Researcher: The site on this target, an HTH arsR-type domain-containing protein, mixes charged and polar side chains with small nonpolar patches. How can an antibody Fv compensate those polar groups for the water it displaces?

The target is: MIDFDQIDKTIHEKARLSIMTLLASRGEWSFQEMKAELGMSDGNLITHLRTLTAAEFVKEDRDESGNRPRTTYKLTAAGKKAFKNYIDLLESIVKSIKPDA

The starting Fv is: VH: QVQLQQSGPRLVRPSQTLSLTCAISGDSITNTKYDWSWIRQSPSRGLEWLGRTFYVDEFLNDYAVSVKSRITVNPDTSRNQFTLQLNSVTPEDTALYYCARIQYVSSPGVGNFLFYWGQGTLVTVSS VL: QSALTQPASVSGSPGQSITISCTGTSSNIGGGYGVNWYQQHPDKAPKVLLYEDSTRRSGVSSRFSGSKSGNTASLTISGLQAEDQADYHCSSYDEELRLVFGGGTKLTVL

Predicted structure:
């Protein structure tokens, strides 16, 4: 049986799910790259990134060695695990609806 | 300990620009955890969030729709401060103005809402 | 107009319980965005009592509690004391995660 109480509420939010998906698809993203890809405002994106960082699913990496400061974001080990668990739960839901697929 | 110290004129004439400064000690304006906001309070509208600046690779701004056409928030890293400029003021802009450092995290188990206020500056707009 | 609606005033006697409402729309409170509550004494900046609907800030008495249903949040103060006389504000976030406030409620302890 599917345990819907196992849905991670930090990931199960439209904007945060989108961010986690991008970070899982490619290792590192800049703020501006994520903003462009997701079509989010500055304030919306930074607030969700801070939430994911506080949950320890995401970490920022700052590189000040170049001409301008460069900040990128990537999943932590905990973030990768949490996202995998979330996706596995969704897969179970899909299988329960489409048993012959 | 973070402290926010406000300064600026208390009387502004209609049609002029209201300008206030918030000096930060005990933290850096480039701290990526926080927004640096301006908020005002008046009897007719209560508390009203005006806008914020925050740092990622550069300073970014986000303004309330009601004032977006008139407002600018200017960060200054060398002085560790940020200013409010509100153009074309009217008597309706008379209010107690606060700067604030705000952290908002909205997630079960790790949620937080940290709000640190400046001392407040009463600005009167009249002729 | 304030984005969130609060009663202008509420009164109660020492020892009673009172409730202050904060009503928004589906774009803020009704959209699941957390509600914060503030206490403000005269000539002081507001301070956070509760955040995320019902979580008390460290050091805040358990006499303060919060709830939310639909578009409306409530702050309840039980065992009312003279020192509770203050202004009370609510805030939430809108869909762009901009902070939005209520108009404030003056609590008088009789």
């Amino acid at each position: 049986m599917i345990d819907f109480d196992q849905i991670d509420k930090t990931i199960h939010e439209k904007a945060r799910l989108s961010i986690m998906t991008l970070l899982a698809s490619r290792g590192e993203w800049s703020f501006q790259e994520m903003k462009a890809e997701l079509g989010m405002s500055d304030g919306n994106l930074i607030t969700h990134l801070r939430t994911l960082t506080a949950a320890e699913f995401v970490k920022e990496d700052r590189d000040e060695s170049g001409n301008r400061p460069r900040t990128t974001y990537k999943l932590t080990a905990a973030g990768k695990k949490a996202f995998k668990n979330y996706i596995d739960l969704l897969e179970s839901i899909v299988k329960s609806i489409k048993p012959d697929a | 300990q973070v402290q926010l110290q406000q300064s600026g004129p208390r009387l502004v004439r209609p049609s002029q620009t209201l300008s206030l400064t918030c000096a930060i000690s005990g933290d850096s304006i480039t701290n990526t955890k926080y927004d640096w906001s301006w908020i005002r309070q008046s009897p007719s509208r209560g508390l009203e969030w005006l806008g914020r600046t925050f740092y990622v690779d550069e300073f970014l701004n986000d303004y309330a729709v009601s004032v977006k056409s008139r407002i600018t928030v200017n960060p200054d890293t060398s002085r560790n401060q940020f200013t409010l400029q509100l153009n074309s003021v009217t008597p309706e802009d008379t209010a107690l103005y606060y700067c604030a450092r705000i952290q908002y995290v909205s997630s079960p188990g790790v949620g937080n809402f940290l709000f640190y206020w400046g001392q407040g500056t009463l600005v009167t707009v009249s002729s | 107009q304030s984005a969130l609606t609060q009663p202008a005033s509420v009164s109660g006697s020492p020892g009673q319980s009172i409730t202050i409402s904060c009503t928004g729309t589906s774009s803020n409170i009704g959209g699941g965005y957390g509600v914060n509550w503030y206490q403000q004494h005269p000539d002081k900046a507001p301070k956070v009592l509760l955040y995320e609907d019902s979580t008390r800030r460290s050091g805040v008495s358990s006499r303060f509690s919060g709830s939310k249903s639909g578009n409306t949040a409530s702050l309840t103060i039980s065992g009312l004391q003279a020192e509770d006389q203050a202004d009370y504000h609510c805030s939430s976030y809108d869909e762009e995660l901009r902070l939005v406030f209520g108009g404030g409620t003056k609590l008088t302890v009789l």

Modeller: Ranking variants offers clues. All structures and binding outcomes here are computed, not measured. H: and L: mark the binder's heavy and light chains, and target residues have no prefix. Numbering is sequential along each chain, with no antibody scheme. Each round builds on the best design so far and is compared with it.

Researcher: H:Thr32 hydrogen-bonds to Glu60 and, through its backbone, to Arg50. H:Val56 rests against Phe31, and its backbone bonds to Arg62. Does H:T32N/H:V56G sacrifice binding strength?

Modeller: Yes, predicted strength falls sharply, and no reliable pose emerges. Glycine may remove packing and loosen CDR-H2, but either swap could be responsible.

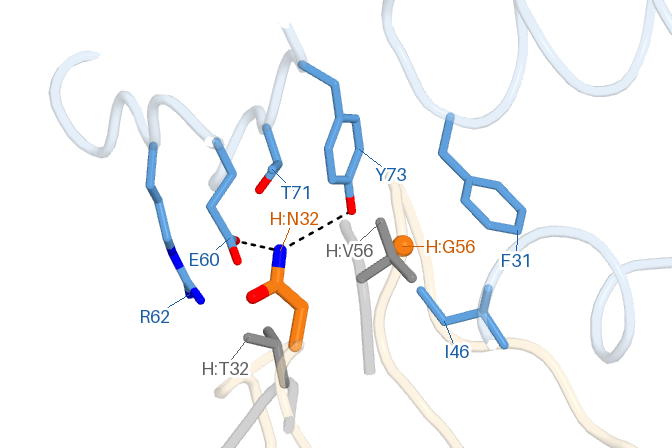
H:T32N/H:V56G near Phe31, Glu60 and Arg62, with old side chains gray, new ones orange and target residues blue. Dashes in these pictures mark polar contacts in a single prediction; the text counts only contacts that most of the models share.

Researcher: H:Asp57 lies against Arg70 and hydrogen-bonds to Thr71's side chain and backbone, while H:Ser107 bonds to Thr10. Choose one label for H:D57N/H:S107K: beneficial, detrimental, or neutral.

Modeller: Detrimental, by prediction. Asparagine keeps the Thr71 bonds but leaves Arg70, lysine touches Thr10 without bonding, and H:Val56 loses its Arg62 bond. Making the binder more positive may suit this arginine-rich surface poorly at these positions.

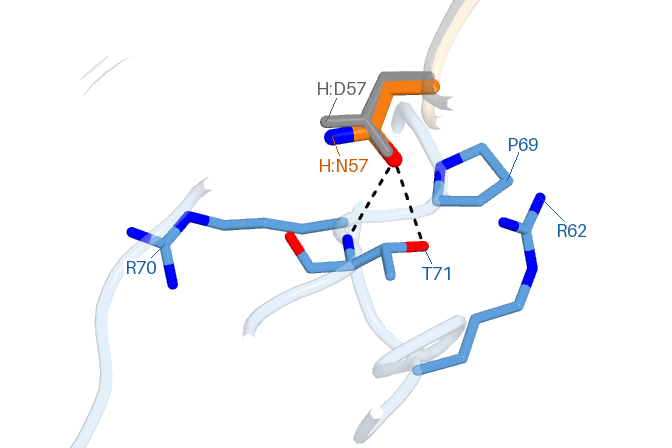
H:D57N beside Arg62, Arg70 and Thr71.

Researcher: H:Tyr34 bonds to Arg50 through its backbone. After H:Y34F, does the Fv bind more or less avidly?

Modeller: Apparently neither; predicted binding looks unchanged. Phenylalanine makes the same backbone bond, suggesting that the hydroxyl contributes little. With no gain, tyrosine stays.

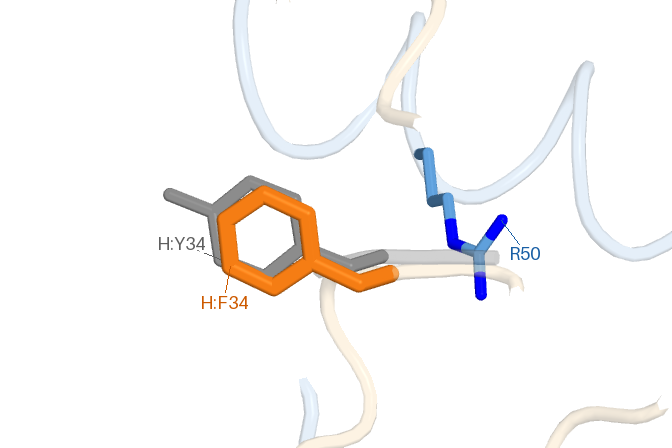
H:Y34F beside Arg50.

Researcher: H:Asp35 in CDR-H1 forms a salt bridge with Arg50, and L:Glu96 in CDR-L3 hydrogen-bonds to Ser41. Is H:D35T/L:E96S something I'd regret ordering?

Modeller: Probably; modelled binding gets far worse, with no dependable placement on the target. Both swaps remove a negative charge and shorten the reach of a polar group. Losing the salt bridge is a plausible cause, though this pair cannot isolate it.

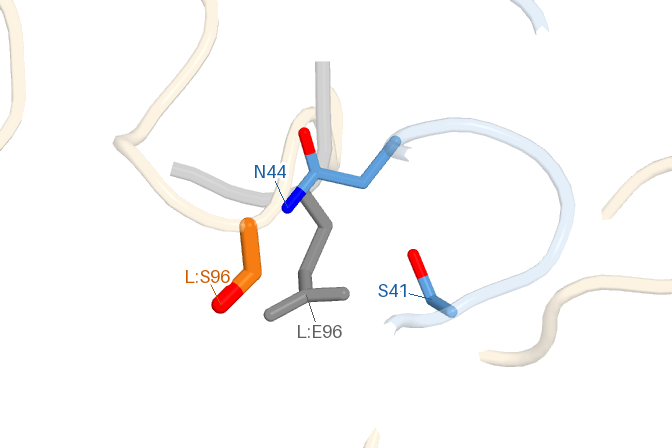
L:E96S beside Ser41 and Asn44.

Researcher: Suppose only that salt-bridge partner of Arg50 changes. Does binding survive H:D35Q intact?

Modeller: No, it is predicted to weaken greatly, and the pose is again uncertain. Glutamine can hydrogen-bond, but it is longer and neutral. Arg50 seems to need a short, negatively charged partner here.

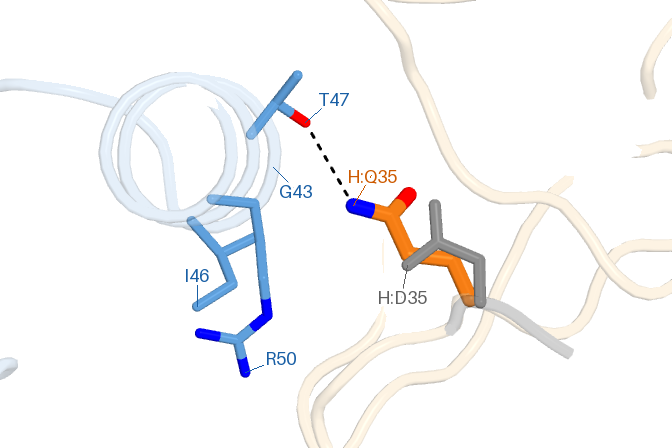
H:D35Q near Ile46, Thr47 and Arg50.

Researcher: In CDR-H2, H:Tyr55 leans on Arg62, and H:Leu60 contacts Phe31 and Asp42. Does H:Y55F/H:L60A sacrifice binding strength?

Modeller: Yes, computed strength drops. Phenylalanine only grazes Arg62, and alanine keeps Asp42 but loses Phe31. H:Val56 picks up Ile46, yet its backbone bond to Arg62 goes, as does that of L:Glu95 to Asn44. Reduced packing at either position could explain the loss.

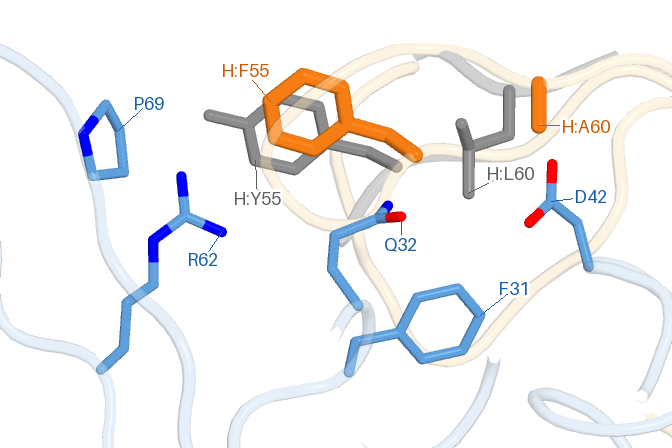
H:Y55F/H:L60A near Phe31, Asp42 and Arg62.

Researcher: H:Tyr34 has its backbone bond to Arg50, and H:Phe54 covers Asp42, Gly43 and Ile46 on a target helix. Is H:Y34D/H:F54P beneficial, detrimental, or neutral?

Modeller: Strongly detrimental in the prediction, leaving no trustworthy contacts to read. Both aromatic rings are gone, and proline restricts the backbone, so lost packing or distorted loops may be to blame.

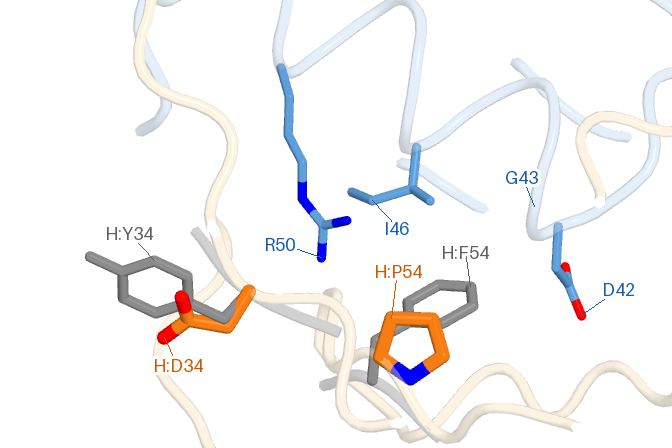
H:Y34D/H:F54P laid onto the earlier design's pose, near Asp42, Gly43, Ile46 and Arg50.

Researcher: H:Phe54 sits on that helix, while H:Asp57 meets Arg70 and Thr71 on a strand. After H:F54L/H:D57I, is binding more or less avid?

Modeller: Far less avid, the prediction suggests, and no clear binding mode appears. Isoleucine's side chain cannot hydrogen-bond to Thr71, and leucine may cover the helix less well than a flat ring.

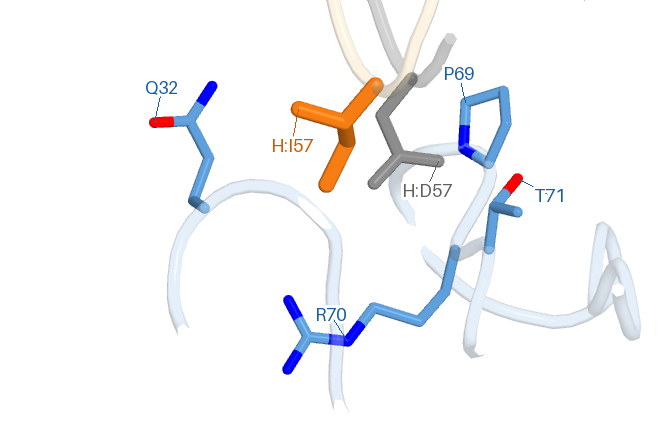
H:D57I laid onto the earlier design's pose, near Pro69, Arg70 and Thr71.

Researcher: H:Asp57 bonds to Thr71, and the backbone of H:Ser106 in CDR-H3 bonds to Thr51. Would I regret ordering H:D57M/H:S106Y?

Modeller: Probably; expected binding is much worse, and the complex is too uncertain to interpret. Methionine cannot reproduce aspartate's polar contacts, and tyrosine may crowd CDR-H3. Their effects cannot be separated.

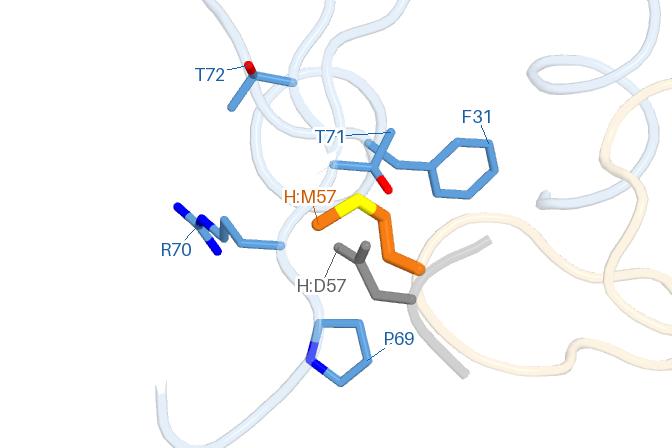
H:D57M laid onto the earlier design's pose, near Phe31, Arg70 and Thr71.

Researcher: L:Leu97 in CDR-L3 nestles against the helical residues Asn44, Thr47 and His48. Does binding survive L:L97V intact?

Modeller: Yes, and it is predicted to improve. Valine keeps Asn44 and Thr47 and trades His48 for Gly43. H:Arg52 also no longer sits close to the like-charged Arg50. The shorter side chain may let the helix settle with less repulsion. This becomes the best design so far.

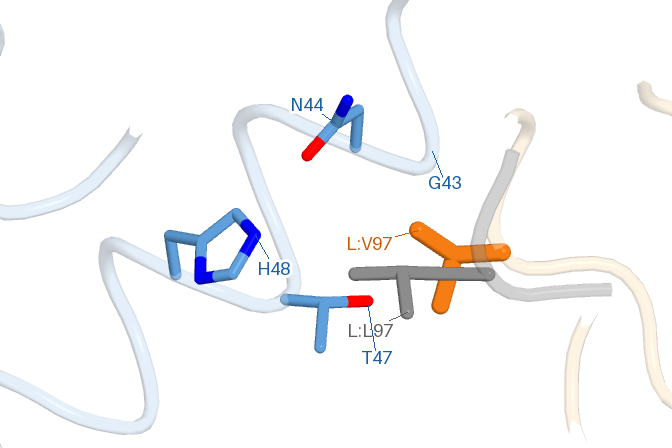
L:L97V among Gly43, Asn44, Thr47 and His48.

Researcher: H:Ser107 touches Thr10 in a target loop and hydrogen-bonds to it. Does H:S107Y sacrifice binding strength?

Modeller: Yes, modelled binding weakens. Tyrosine spreads over Thr10, Thr51 and Ala55, but the hydrogen bond disappears and H:Val110 loses Ala55. Lysine also loses that bond, so a small polar residue probably fits best.

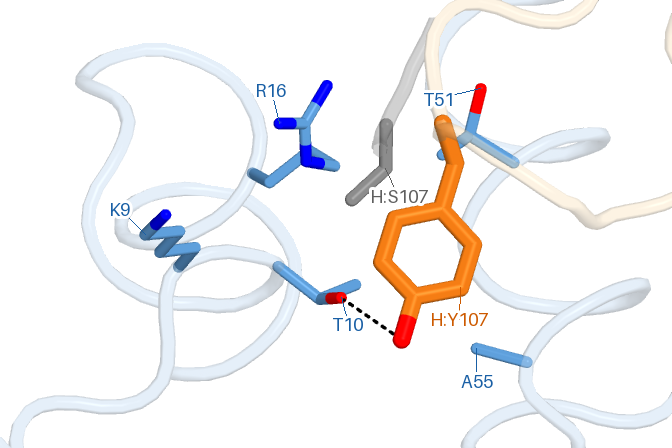
H:S107Y near Thr10, Thr51 and Ala55.

Researcher: In the best design so far, the backbone of H:Lys33 bonds to Arg50. Choose one label for H:K33P: beneficial, detrimental, or neutral.

Modeller: Detrimental, with a large predicted loss. Proline hardly reaches Arg50. H:Arg52 gains Gly43 and Thr47 contacts but again approaches Arg50's charge. H:Thr32 loses its Glu60 bond, and H:Val105 and H:Ser106 lose their hold on Thr51. Proline likely reshapes CDR-H1, with effects across the interface.

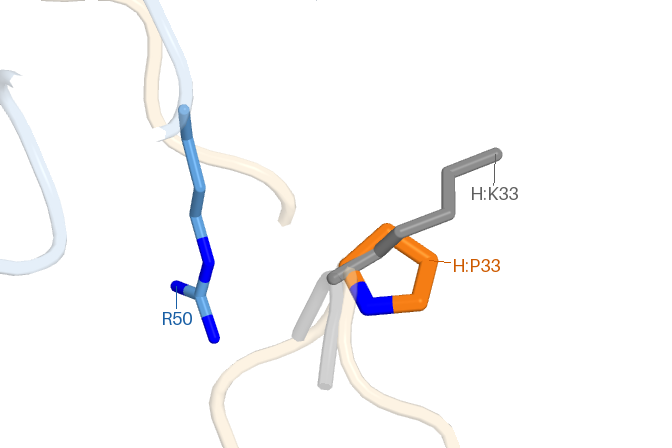
H:K33P beside Arg50.

Researcher: H:Tyr55 rests on Arg62, and H:Ser106 now bonds to Arg16 as well as Thr51. After H:Y55L/H:S106E, does the Fv bind more or less avidly?

Modeller: More avidly, by prediction, so both swaps carry forward. Leucine keeps the Arg62 contact. Glutamate retains the Thr51 backbone bond and forms a salt bridge with Arg16, despite the nearby Glu13. New backbone bonds join H:Val56 to Thr71 and H:Asp57 to Arg62, though H:Asp57 loses its bond to Thr71's side chain. Either the bridge or the resettled CDR-H2 could supply the gain.

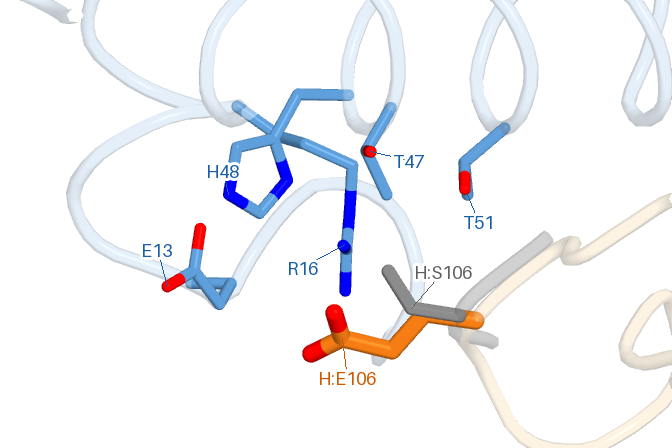
H:S106E near Glu13, Arg16 and Thr51.

Researcher: H:Glu106 now pairs with Arg16, bonds to Thr51 and sits near Glu13. Is H:E106K something I'd regret ordering?

Modeller: Not really; computed binding is about the same, and glutamate stays. Lysine rests on Ala55 instead. H:Arg52 gains bonds to Gly43's backbone and Thr47, and H:Tyr104 meets Arg50. These may offset the lost bridge, along with lost links from H:Val105 to Thr51, H:Ser107 to Thr10 and L:Glu95 to Asn44. The Arg16 bridge appears dispensable.

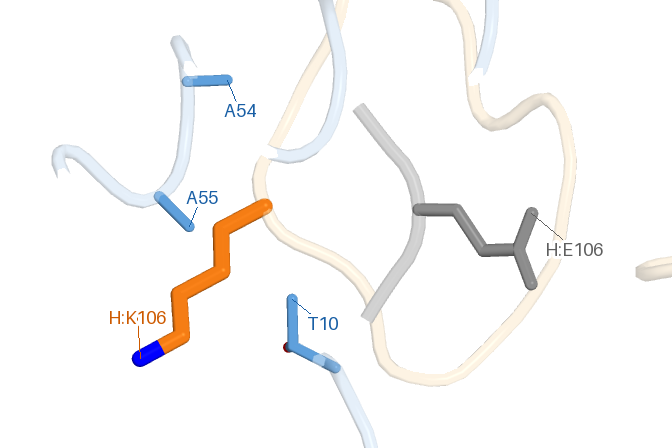
H:E106K near Thr10, Ala54 and Ala55, with the old binder laid onto the new pose.

Researcher: H:Tyr34 still bonds to Arg50 through its backbone, and H:Tyr104 in CDR-H3 presses against Thr47. Does binding survive H:Y34L/H:Y104N intact?

Modeller: No, it is expected to weaken. Leucine preserves the backbone bond, but asparagine only brushes Thr47. CDR-H2 gains helix contacts, while H:Thr32 loses packing against Glu60 and L:Val97 leaves Gly43. Losing the ring over Thr47 is a likely cause, though H:Y34L may contribute.

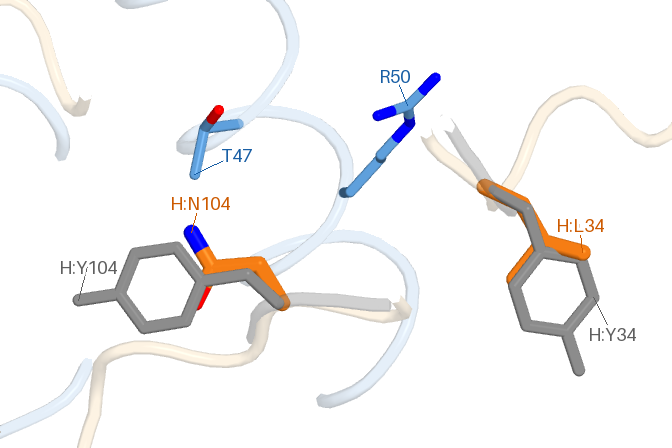
H:Y34L/H:Y104N beside Thr47 and Arg50.

Researcher: H:Glu106 still engages Arg16 and Thr51, whereas L:Leu99 in CDR-L3 has no consistent target contact. Does H:E106K/L:L99T sacrifice binding strength?

Modeller: No, predicted strength improves, and both swaps are kept. Lysine again meets Ala55, H:Arg52 bonds to Gly43 and Thr47, and the same links go as with lysine alone. H:Leu55 adds a backbone bond to Arg50. Since H:E106K alone is neutral, L:L99T appears to make the difference, at least alongside lysine. Threonine makes no lasting contact either, so direct contacts don't explain its effect.

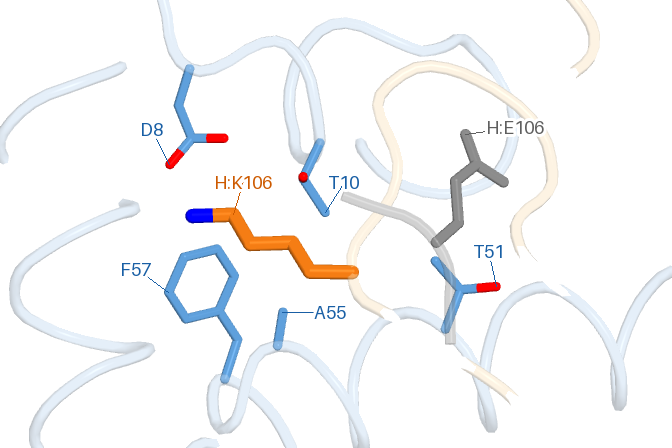
H:E106K near Thr10, Thr51 and Ala55, with the old binder laid onto the new pose.

Researcher: Which design ranks best overall?

Modeller: The one carrying H:Y55L/H:S106K/L:L97V/L:L99T relative to the start. Its predicted binding is far better, and its interface is confidently modelled.

Its sequence is: VH: QVQLQQSGPRLVRPSQTLSLTCAISGDSITNTKYDWSWIRQSPSRGLEWLGRTFLVDEFLNDYAVSVKSRITVNPDTSRNQFTLQLNSVTPEDTALYYCARIQYVKSPGVGNFLFYWGQGTLVTVSS VL: QSALTQPASVSGSPGQSITISCTGTSSNIGGGYGVNWYQQHPDKAPKVLLYEDSTRRSGVSSRFSGSKSGNTASLTISGLQAEDQADYHCSSYDEEVRTVFGGGTKLTVL

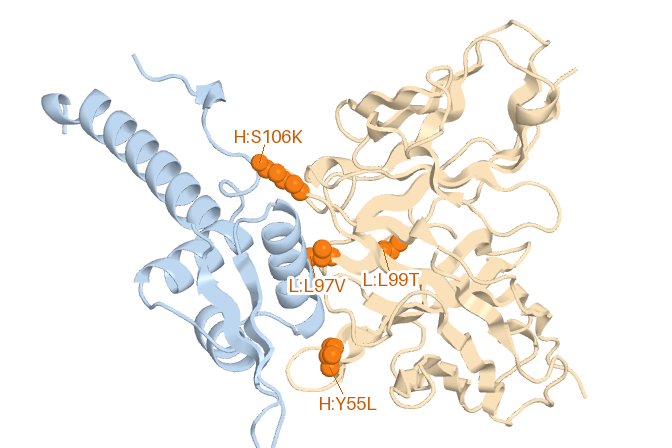
The final complex, with the target pale blue, the binder pale orange and side chains that differ from the start as orange spheres.

Researcher: What does this target want from a binder?

Modeller: The predictions favor a short carboxylate, H:Asp35, opposite Arg50, with H:Thr32 bonding to Glu60 nearby. Along the helix they favor compact L:Val97 against Asn44 and Thr47, and beside Thr10 they favor small, polar H:Ser107.

Paired swaps give less direct support for aromatic H:Phe54 over Asp42 and Ile46, aromatic H:Tyr104 over Thr47, and nonpolar H:Val56 and H:Leu60 around Phe31. The same holds for H:Leu55 against Arg62 and acidic H:Asp57 at Thr71. Position H:106 accepts either charge, and with lysine there, threonine is preferred to leucine at L:99.

The predictions argue against neutralizing H:Asp35, putting proline at H:33 or adding bulk at H:107. More tentatively, they discourage nonpolar residues at H:57, stripping the packing around Phe31, and bringing H:Arg52 close to Arg50.